Designing a minibinder against a bacterial DUF2344 domain-containing protein

The surface this minibinder covers on its target, a bacterial DUF2344 domain-containing protein, consists mostly of loops, with a few strand and helix residues. It mixes charged, polar and aromatic side chains.

Target sequence: MIDIIHPEQRILYMKVGVHAREPLDKIFERKNREIEQAGYTFWGYGGNTCHPTTKVQPFARDAEKADSKIFLCMEEIESKHYAEPVRANQFSIDGLVWNDIHEAIDVVGSRFALAIKDLHYEEMDLPMEKVEVAIGECEGRTGANYIKGRVDKACLRLRHDIGAPIAEGERVVKINLLAEMCAPYAVFLKN

The 64-residue binder has two helices and a long tail, and starts as: PNYDNWTIEELEDKIERLMMDDDEDDEEIDEELDEAYAALFELYNRRYGPSLSVRPRRYYSTYY

Folding the sequences together gives this model.
């Protein structure tokens, strides 16, 4: 069990579920086989709250300056997600220079991907009043204030009181999948 | 709204503010989000190239 619940820890929180007609348990199994073969994999995603260039890359640069890791923390939700399961063949850090994706890695139906390793099931409580947005115009907002309505992912930093007891009625999300993020952190995809 | 002169950063900021609205069933917000996303993804595609996925839809509530 990895202990990531400590002050200043940077995490990327994401709600996850069925993607491109593939259930999450099958995605998990496939991604772990890809990690075994390539040493890492790509976890597909989209949207703008964790855009590769404007959010994740600056967030990762801050973590590297602090000599700390970033963990991808995923809450499984029930979802229906339509996307054509088109396999990506190339990735780019900047949208200008494109590289081939490792032949063992299948990422489908996604505009972006996070580079990850050490993907496993991990059950833990994340107190949303004790985390804050770590990058962008909303930096400093609590997780409870920012992750509401339609917001389903964010680059977060754990506050100094993260280890305090969880109060009754405090908003808590239950993380059940965990991975370590690794360079190049976030990339664009194309076929 | 007319987004012809908006930047990526301006559209991202507006979308984030609309997404934080607690009323997930507000159709006027969903329509405004659809317009802003269309504009943003057009700018992303122009700057970073075509996407492999469809744009998010409100009644799926997840973005991959």
């Amino acid at each position: 069990m990895i202990d990531i619940i400590h002050p200043e820890q940077r995490i990327l929180y994401m709600k996850v579920g069925v993607h491109a007609r593939e259930p999450l348990d099958k995605i998990f199994e496939r991604k772990n086989r890809e990690i075994e073969q390539a040493g890492y994999t790509f976890w597909g995603y989209g949207g703008n709250t964790c855009h590769p260039t404007t959010k994740v890359q600056p967030f990762a640069r801050d973590a590297e300056k602090a000599d700390s890791k970033i963990f991808l923390c995923m809450e499984e939700i029930e979802s229906k997600h339509y996307a054509e399961p088109v396999r990506a063949n190339q990735f780019s850090i900047d949208g200008l220079v494109w590289n081939d994706i490792h032949e063992a890695i299948d990422v489908v139906g996604s505009r972006f991907a996070l580079a990850i390793k050490d993907l496993h099931y991990e059950e833990m409580d994340l107190p949303m009043e004790k985390v804050e947005v770590a990058i962008g115009e909303c930096e400093g907002r609590t997780g409870a204030n920012y992750i509401k309505g339609r917001v389903d992912k964010a680059c977060l930093r754990l506050r100094h009181d993260i280890g305090a007891p969880i109060a009754e009625g405090e908003r808590v999300v239950k993380i059940n999948l965990l991975a370590e993020m690794c360079a190049p952190y976030a990339v664009f995809l194309k076929n | 709204p007319n987004y012809d002169n908006w930047t990526i950063e301006e559209l991202e900021d507006k979308i984030e503010r609309l997404m934080m609205d607690d009323d997930e069933d507000d159709e006027e917000i969903d329509e405004e989000l659809d317009e802003a996303y269309a504009a943003l993804f057009e700018l992303y595609n122009r700057r970073y190239g075509p996407s492999l996925s469809v744009r998010p839809r409100r009644y799926y509530s997840t973005y991959y």

Every structure and verdict on binding here comes from computation rather than experiment. Each round mutates the best binder so far, called the incumbent, and mutations carry forward only when they produce a new incumbent.

Round 1. Problem: What follows from M20Y in helix 1 and Y64L at the tail's tip? Solution: The pair is predicted to impair binding severely. In the incumbent, M20 rests against target Y146 and K148, and Y64 against target H19 and H81. The mutant cannot be placed reliably, and this round alone cannot apportion blame.

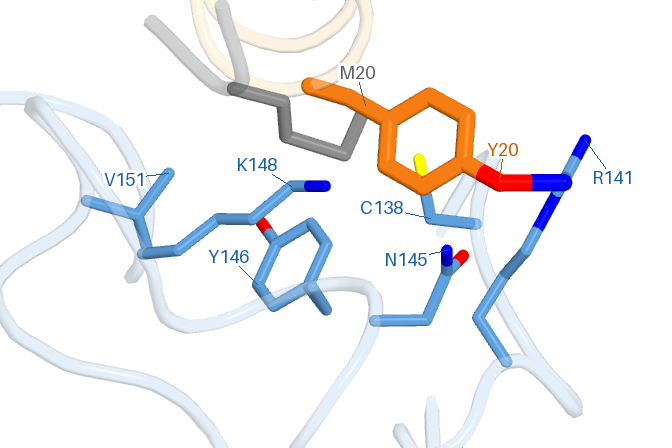
M20Y near target C138, R141, Y146 and K148, with the old side chain gray, the new one orange and target residues blue. In every panel, a dashed line is a polar contact in that particular model; the text counts only contacts that most of the models share.

Round 2. Problem: How do E16I in helix 1 and L33V in helix 2 fare? Solution: They are predicted to diminish binding. E16 has a salt bridge to target K55 and a hydrogen bond to target Y146, while L33 touches target R150. Isoleucine cannot make those polar bonds and valine has less reach, but without a dependable model either explanation is tentative.

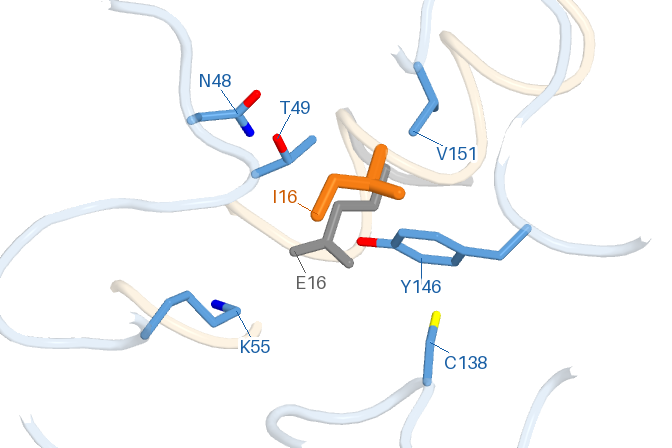
E16I amid target K55, C138 and Y146.

Round 3. Problem: What does Y44I do in helix 2? Solution: By the model, this mutant is less likely to bind. Y44 lies against target H51, and the isoleucine variant finds no convincing placement. A short, branched side chain may be a poor substitute for the broad ring.

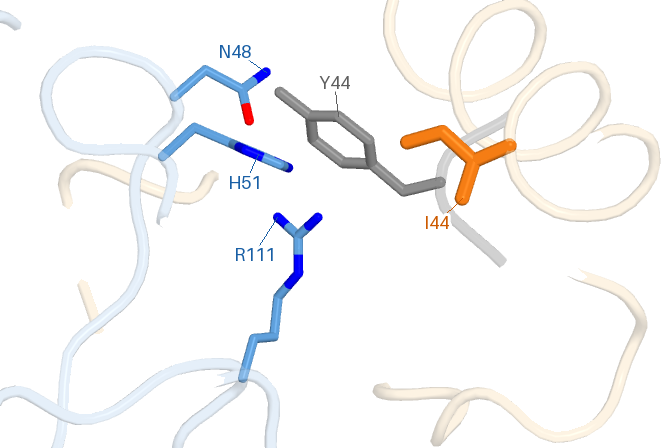
Y44I beside target N48, H51 and R111.

Round 4. Problem: What comes of E24P, between the helices, with L40N in helix 2? Solution: The pair is predicted to be neutral. Proline loses the contact with target G149 but keeps the backbone hydrogen bond to target R150. Asparagine only grazes target N48, where leucine packs. A new salt bridge from binder R17 to target E137 may offset these losses.

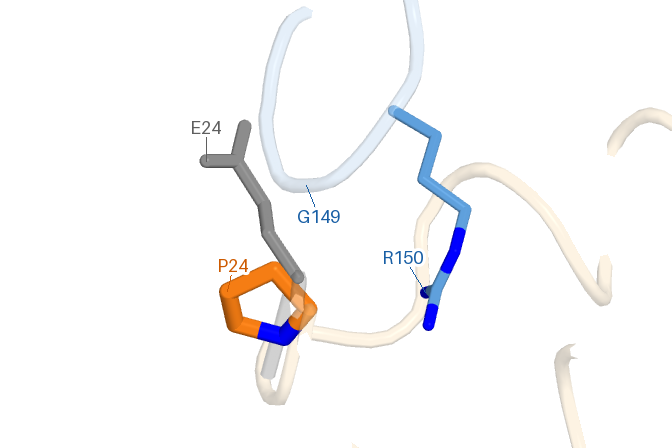
E24P next to target G149 and R150.

Round 5. Problem: What happens with M20Y alone? Solution: It is predicted to be strongly deleterious, so it suffices for a setback like that of round 1. No trustworthy complex emerges. Plausibly, flexible methionine fits against target Y146 and K148 where a rigid, bulky ring cannot.

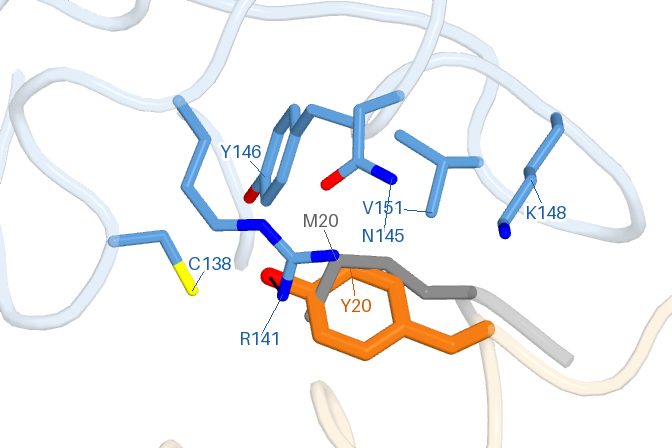
M20Y among target R141, Y146, K148 and V151.

Round 6. Problem: How about M20D, together with Y37L in helix 2? Solution: These mutations are predicted to impair binding. Y37 only brushes target N48, whereas M20 supplies nonpolar packing that short, charged aspartate probably cannot. That casts suspicion on M20D, though the mutant's placement is uncertain and neither mutation is isolated.

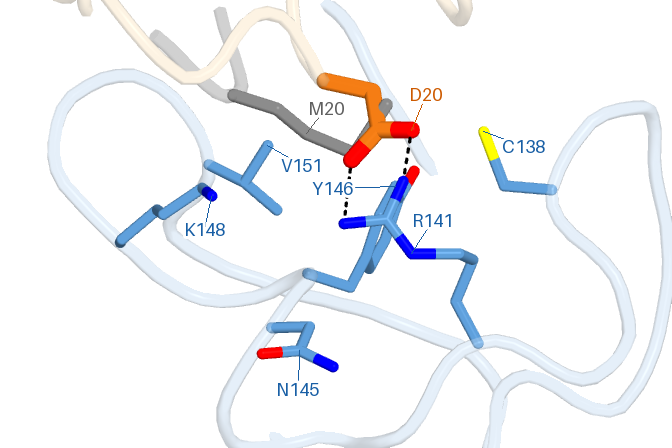
M20D with target C138, Y146 and K148.

Round 7. Problem: What is the effect of M19A in helix 1? Solution: It is predicted to improve binding, giving a new incumbent. Methionine contacts target T49, R150 and V151; alanine sits against target N48 and R150, preserving the backbone-to-backbone hydrogen bond with the latter. The binder shifts, and its D13 and R17 gain salt bridges to target K55 and E137, respectively. Meanwhile binder L33 leaves target R150, and binder Y44 and Y48 leave target H51. The smaller side chain may let the helix settle more favorably.

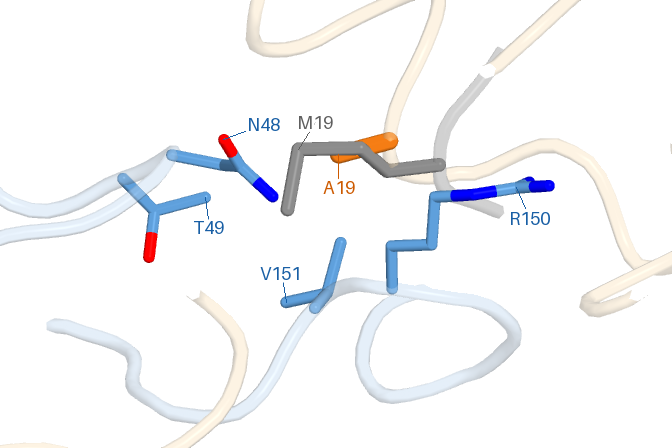
M19A near target N48, T49, R150 and V151.

Round 8. Problem: Do the tail mutations S61A and Y63E change anything? Solution: They are predicted to leave binding about the same. Alanine meets target H81 as serine does, and either residue at position 63 merely skims the area around target H19, so little appears to be at stake.

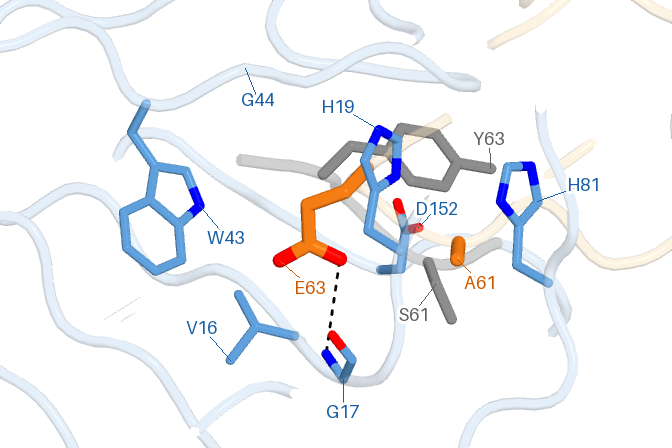
Y63E and S61A with target H19, G44 and H81.

Round 9. Problem: What results from D21V, just after helix 1, and Y59E in the tail? Solution: Together they are predicted to boost binding, and both join the incumbent. Binder position 21 stays at the fringe of target G149 and R150. Position 59 trades a glancing contact with target H81 for a salt bridge to target R111, although binder D22 loses its bridge to target K148. The new charge pair is a plausible cause, but is not tested separately.

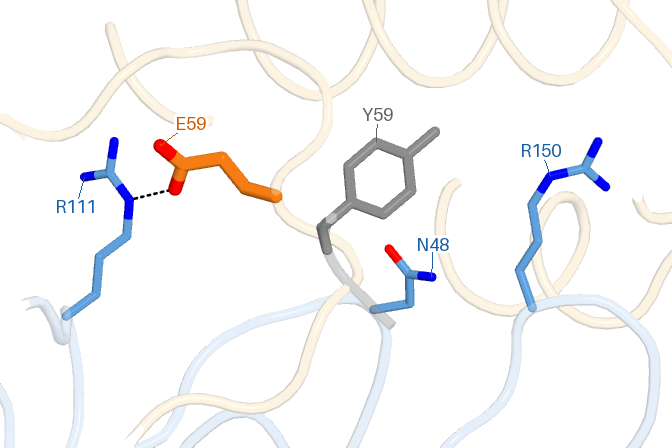
Y59E near target N48, R111 and R150.

Round 10. Problem: How does the design respond to F41E and N45D in helix 2? Solution: It is more likely to bind, by the model, and becomes the incumbent. Beforehand, F41 leans on target R111 and N45 has no stable partner. Afterward, both acids form salt bridges with that arginine, which also gains contacts from binder Y44 and the backbone of binder G49. Binder Y37 moves from target N48 to G47. Spaced one helical turn apart, the acids seem well placed to share a positive charge.

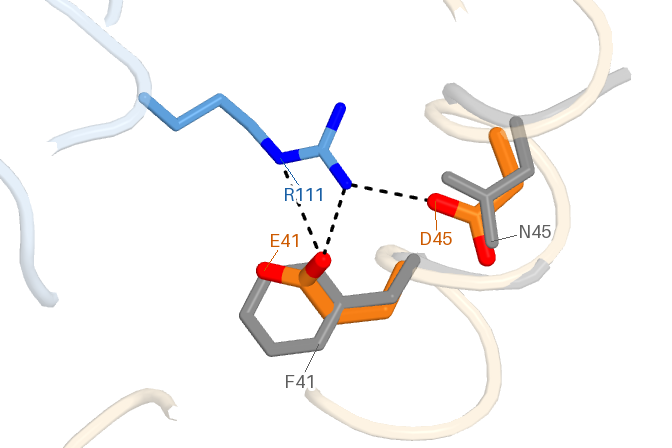
F41E and N45D beside target R111.

Round 11. Problem: Does N2D, near the binder's amino terminus, matter? Solution: Its predicted effect is neutral. Neither side chain makes lasting contact with the target, so the added charge presumably has no partner.

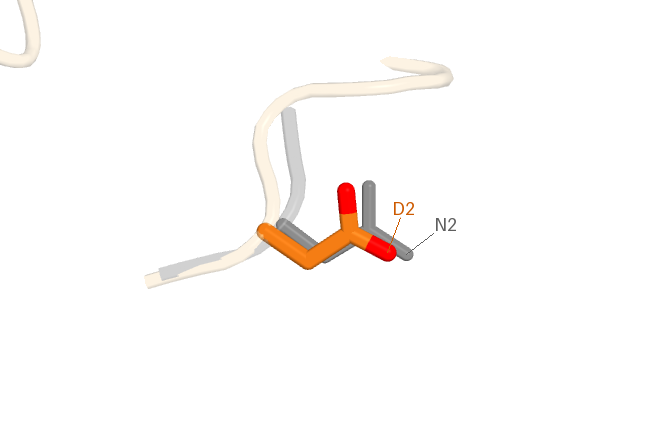
N2D, with no target residue close enough to draw.

Round 12. Problem: What about D23T in the connecting loop and E59L in the tail? Solution: Predicted binding is essentially unchanged. Threonine retains the backbone hydrogen bond to target R150, though binder E24 and D26 lose theirs. E59 by now lies against target G47 instead of bridging to target R111, which may explain why leucine can lose contact at little cost.

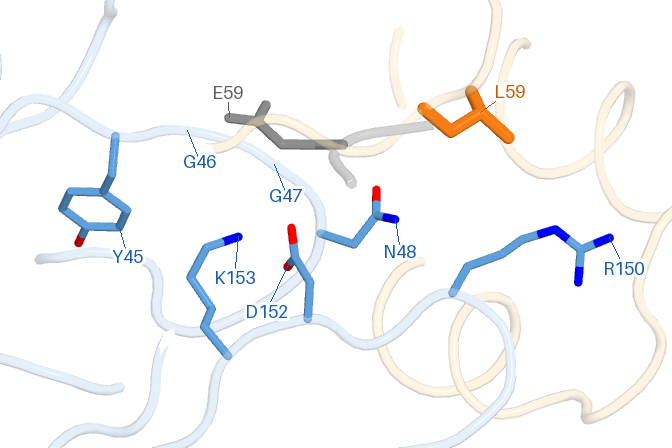
E59L near target G47, N48 and R150.

Round 13. Problem: What does D13N do in helix 1? Solution: It is predicted to be neutral. The salt bridge to target K55 becomes a hydrogen bond, while an unfavorable pairing of like charges with target E137 gives way to packing. Loss and relief may cancel.

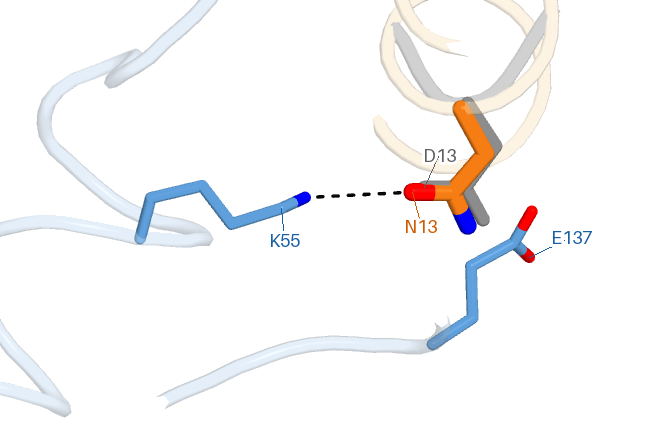
D13N with target K55 and E137.

Round 14. Problem: How do E41Y and D45S in helix 2 compare with the incumbent? Solution: They are predicted to diminish binding. Tyrosine touches and hydrogen-bonds to target R111, but serine has no steady partner. Both salt bridges disappear, as does the arginine's bond to binder G49. This supports a role for negative charge here, without separating the two positions.

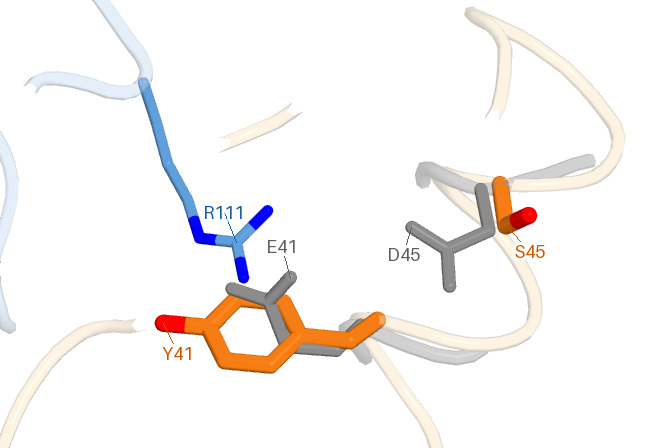
E41Y and D45S beside target R111.

Round 15. Problem: What follows from Y60P in the tail? Solution: The mutant is about as likely to bind, by the model. Tyrosine rests on target I77, while proline scarcely reaches target D152, suggesting that the ring's contact is dispensable.

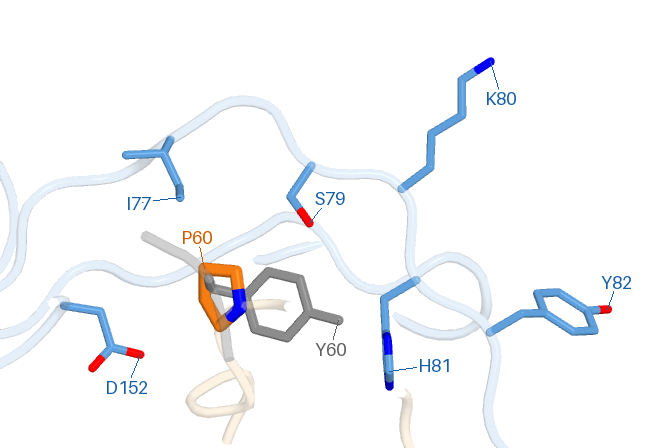
Y60P among target I77, H81 and D152.

Round 16. Problem: What do the tail mutations L52T and Y64A bring? Solution: The combination is predicted to be neutral. Leucine contacts target V86, A88, L189, K190 and N191; threonine keeps only target V86 and N191. Unlike the unengaged tyrosine, A64 touches target I27 and makes a backbone hydrogen bond to target K31. Gains along the tail may balance the lost packing.

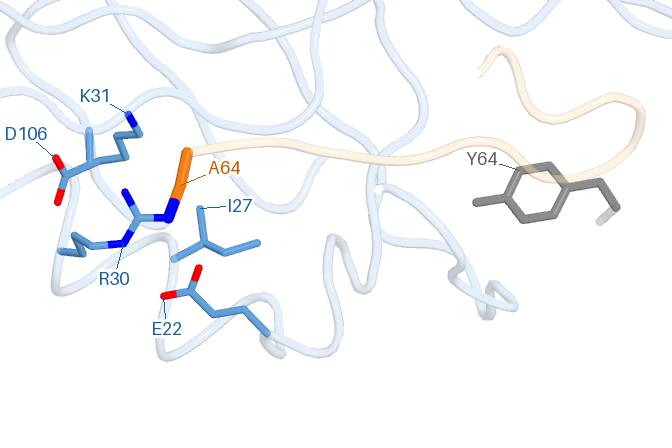
Y64A near target I27 and K31, with the old binder laid onto the new pose.

The best design is the incumbent from round 10, carrying M19A, D21V, F41E, N45D and Y59E. By the model, it is far more likely to bind than the starting design, and its interface is predicted with confidence.

Final sequence: PNYDNWTIEELEDKIERLAMVDDEDDEEIDEELDEAYAALEELYDRRYGPSLSVRPRREYSTYY

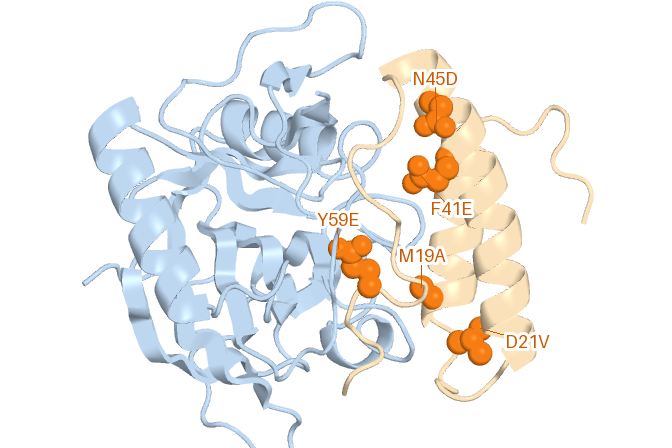
The final complex, with the target pale blue, the binder pale orange and side chains that differ from the start as orange spheres.

The predictions favor a binder that meets this target's basic residues with acids: E41 and D45 at target R111 and, judging from contacts alone, D30 at target R150, which also bonds to the binder's backbone. In helix 1, they favor small alanine at 19 and flexible, nonpolar methionine at 20, which finally lies against target C138, R141, Y146 and V151. Aromatic Y44, ending against target R111 and F112, is worth keeping, while several loop and tail positions tolerate change. The predictions argue against tyrosine at binder position 20, and perhaps aspartate, as well as isoleucine at 44, combining E16I with L33V, and removing both acids at 41 and 45.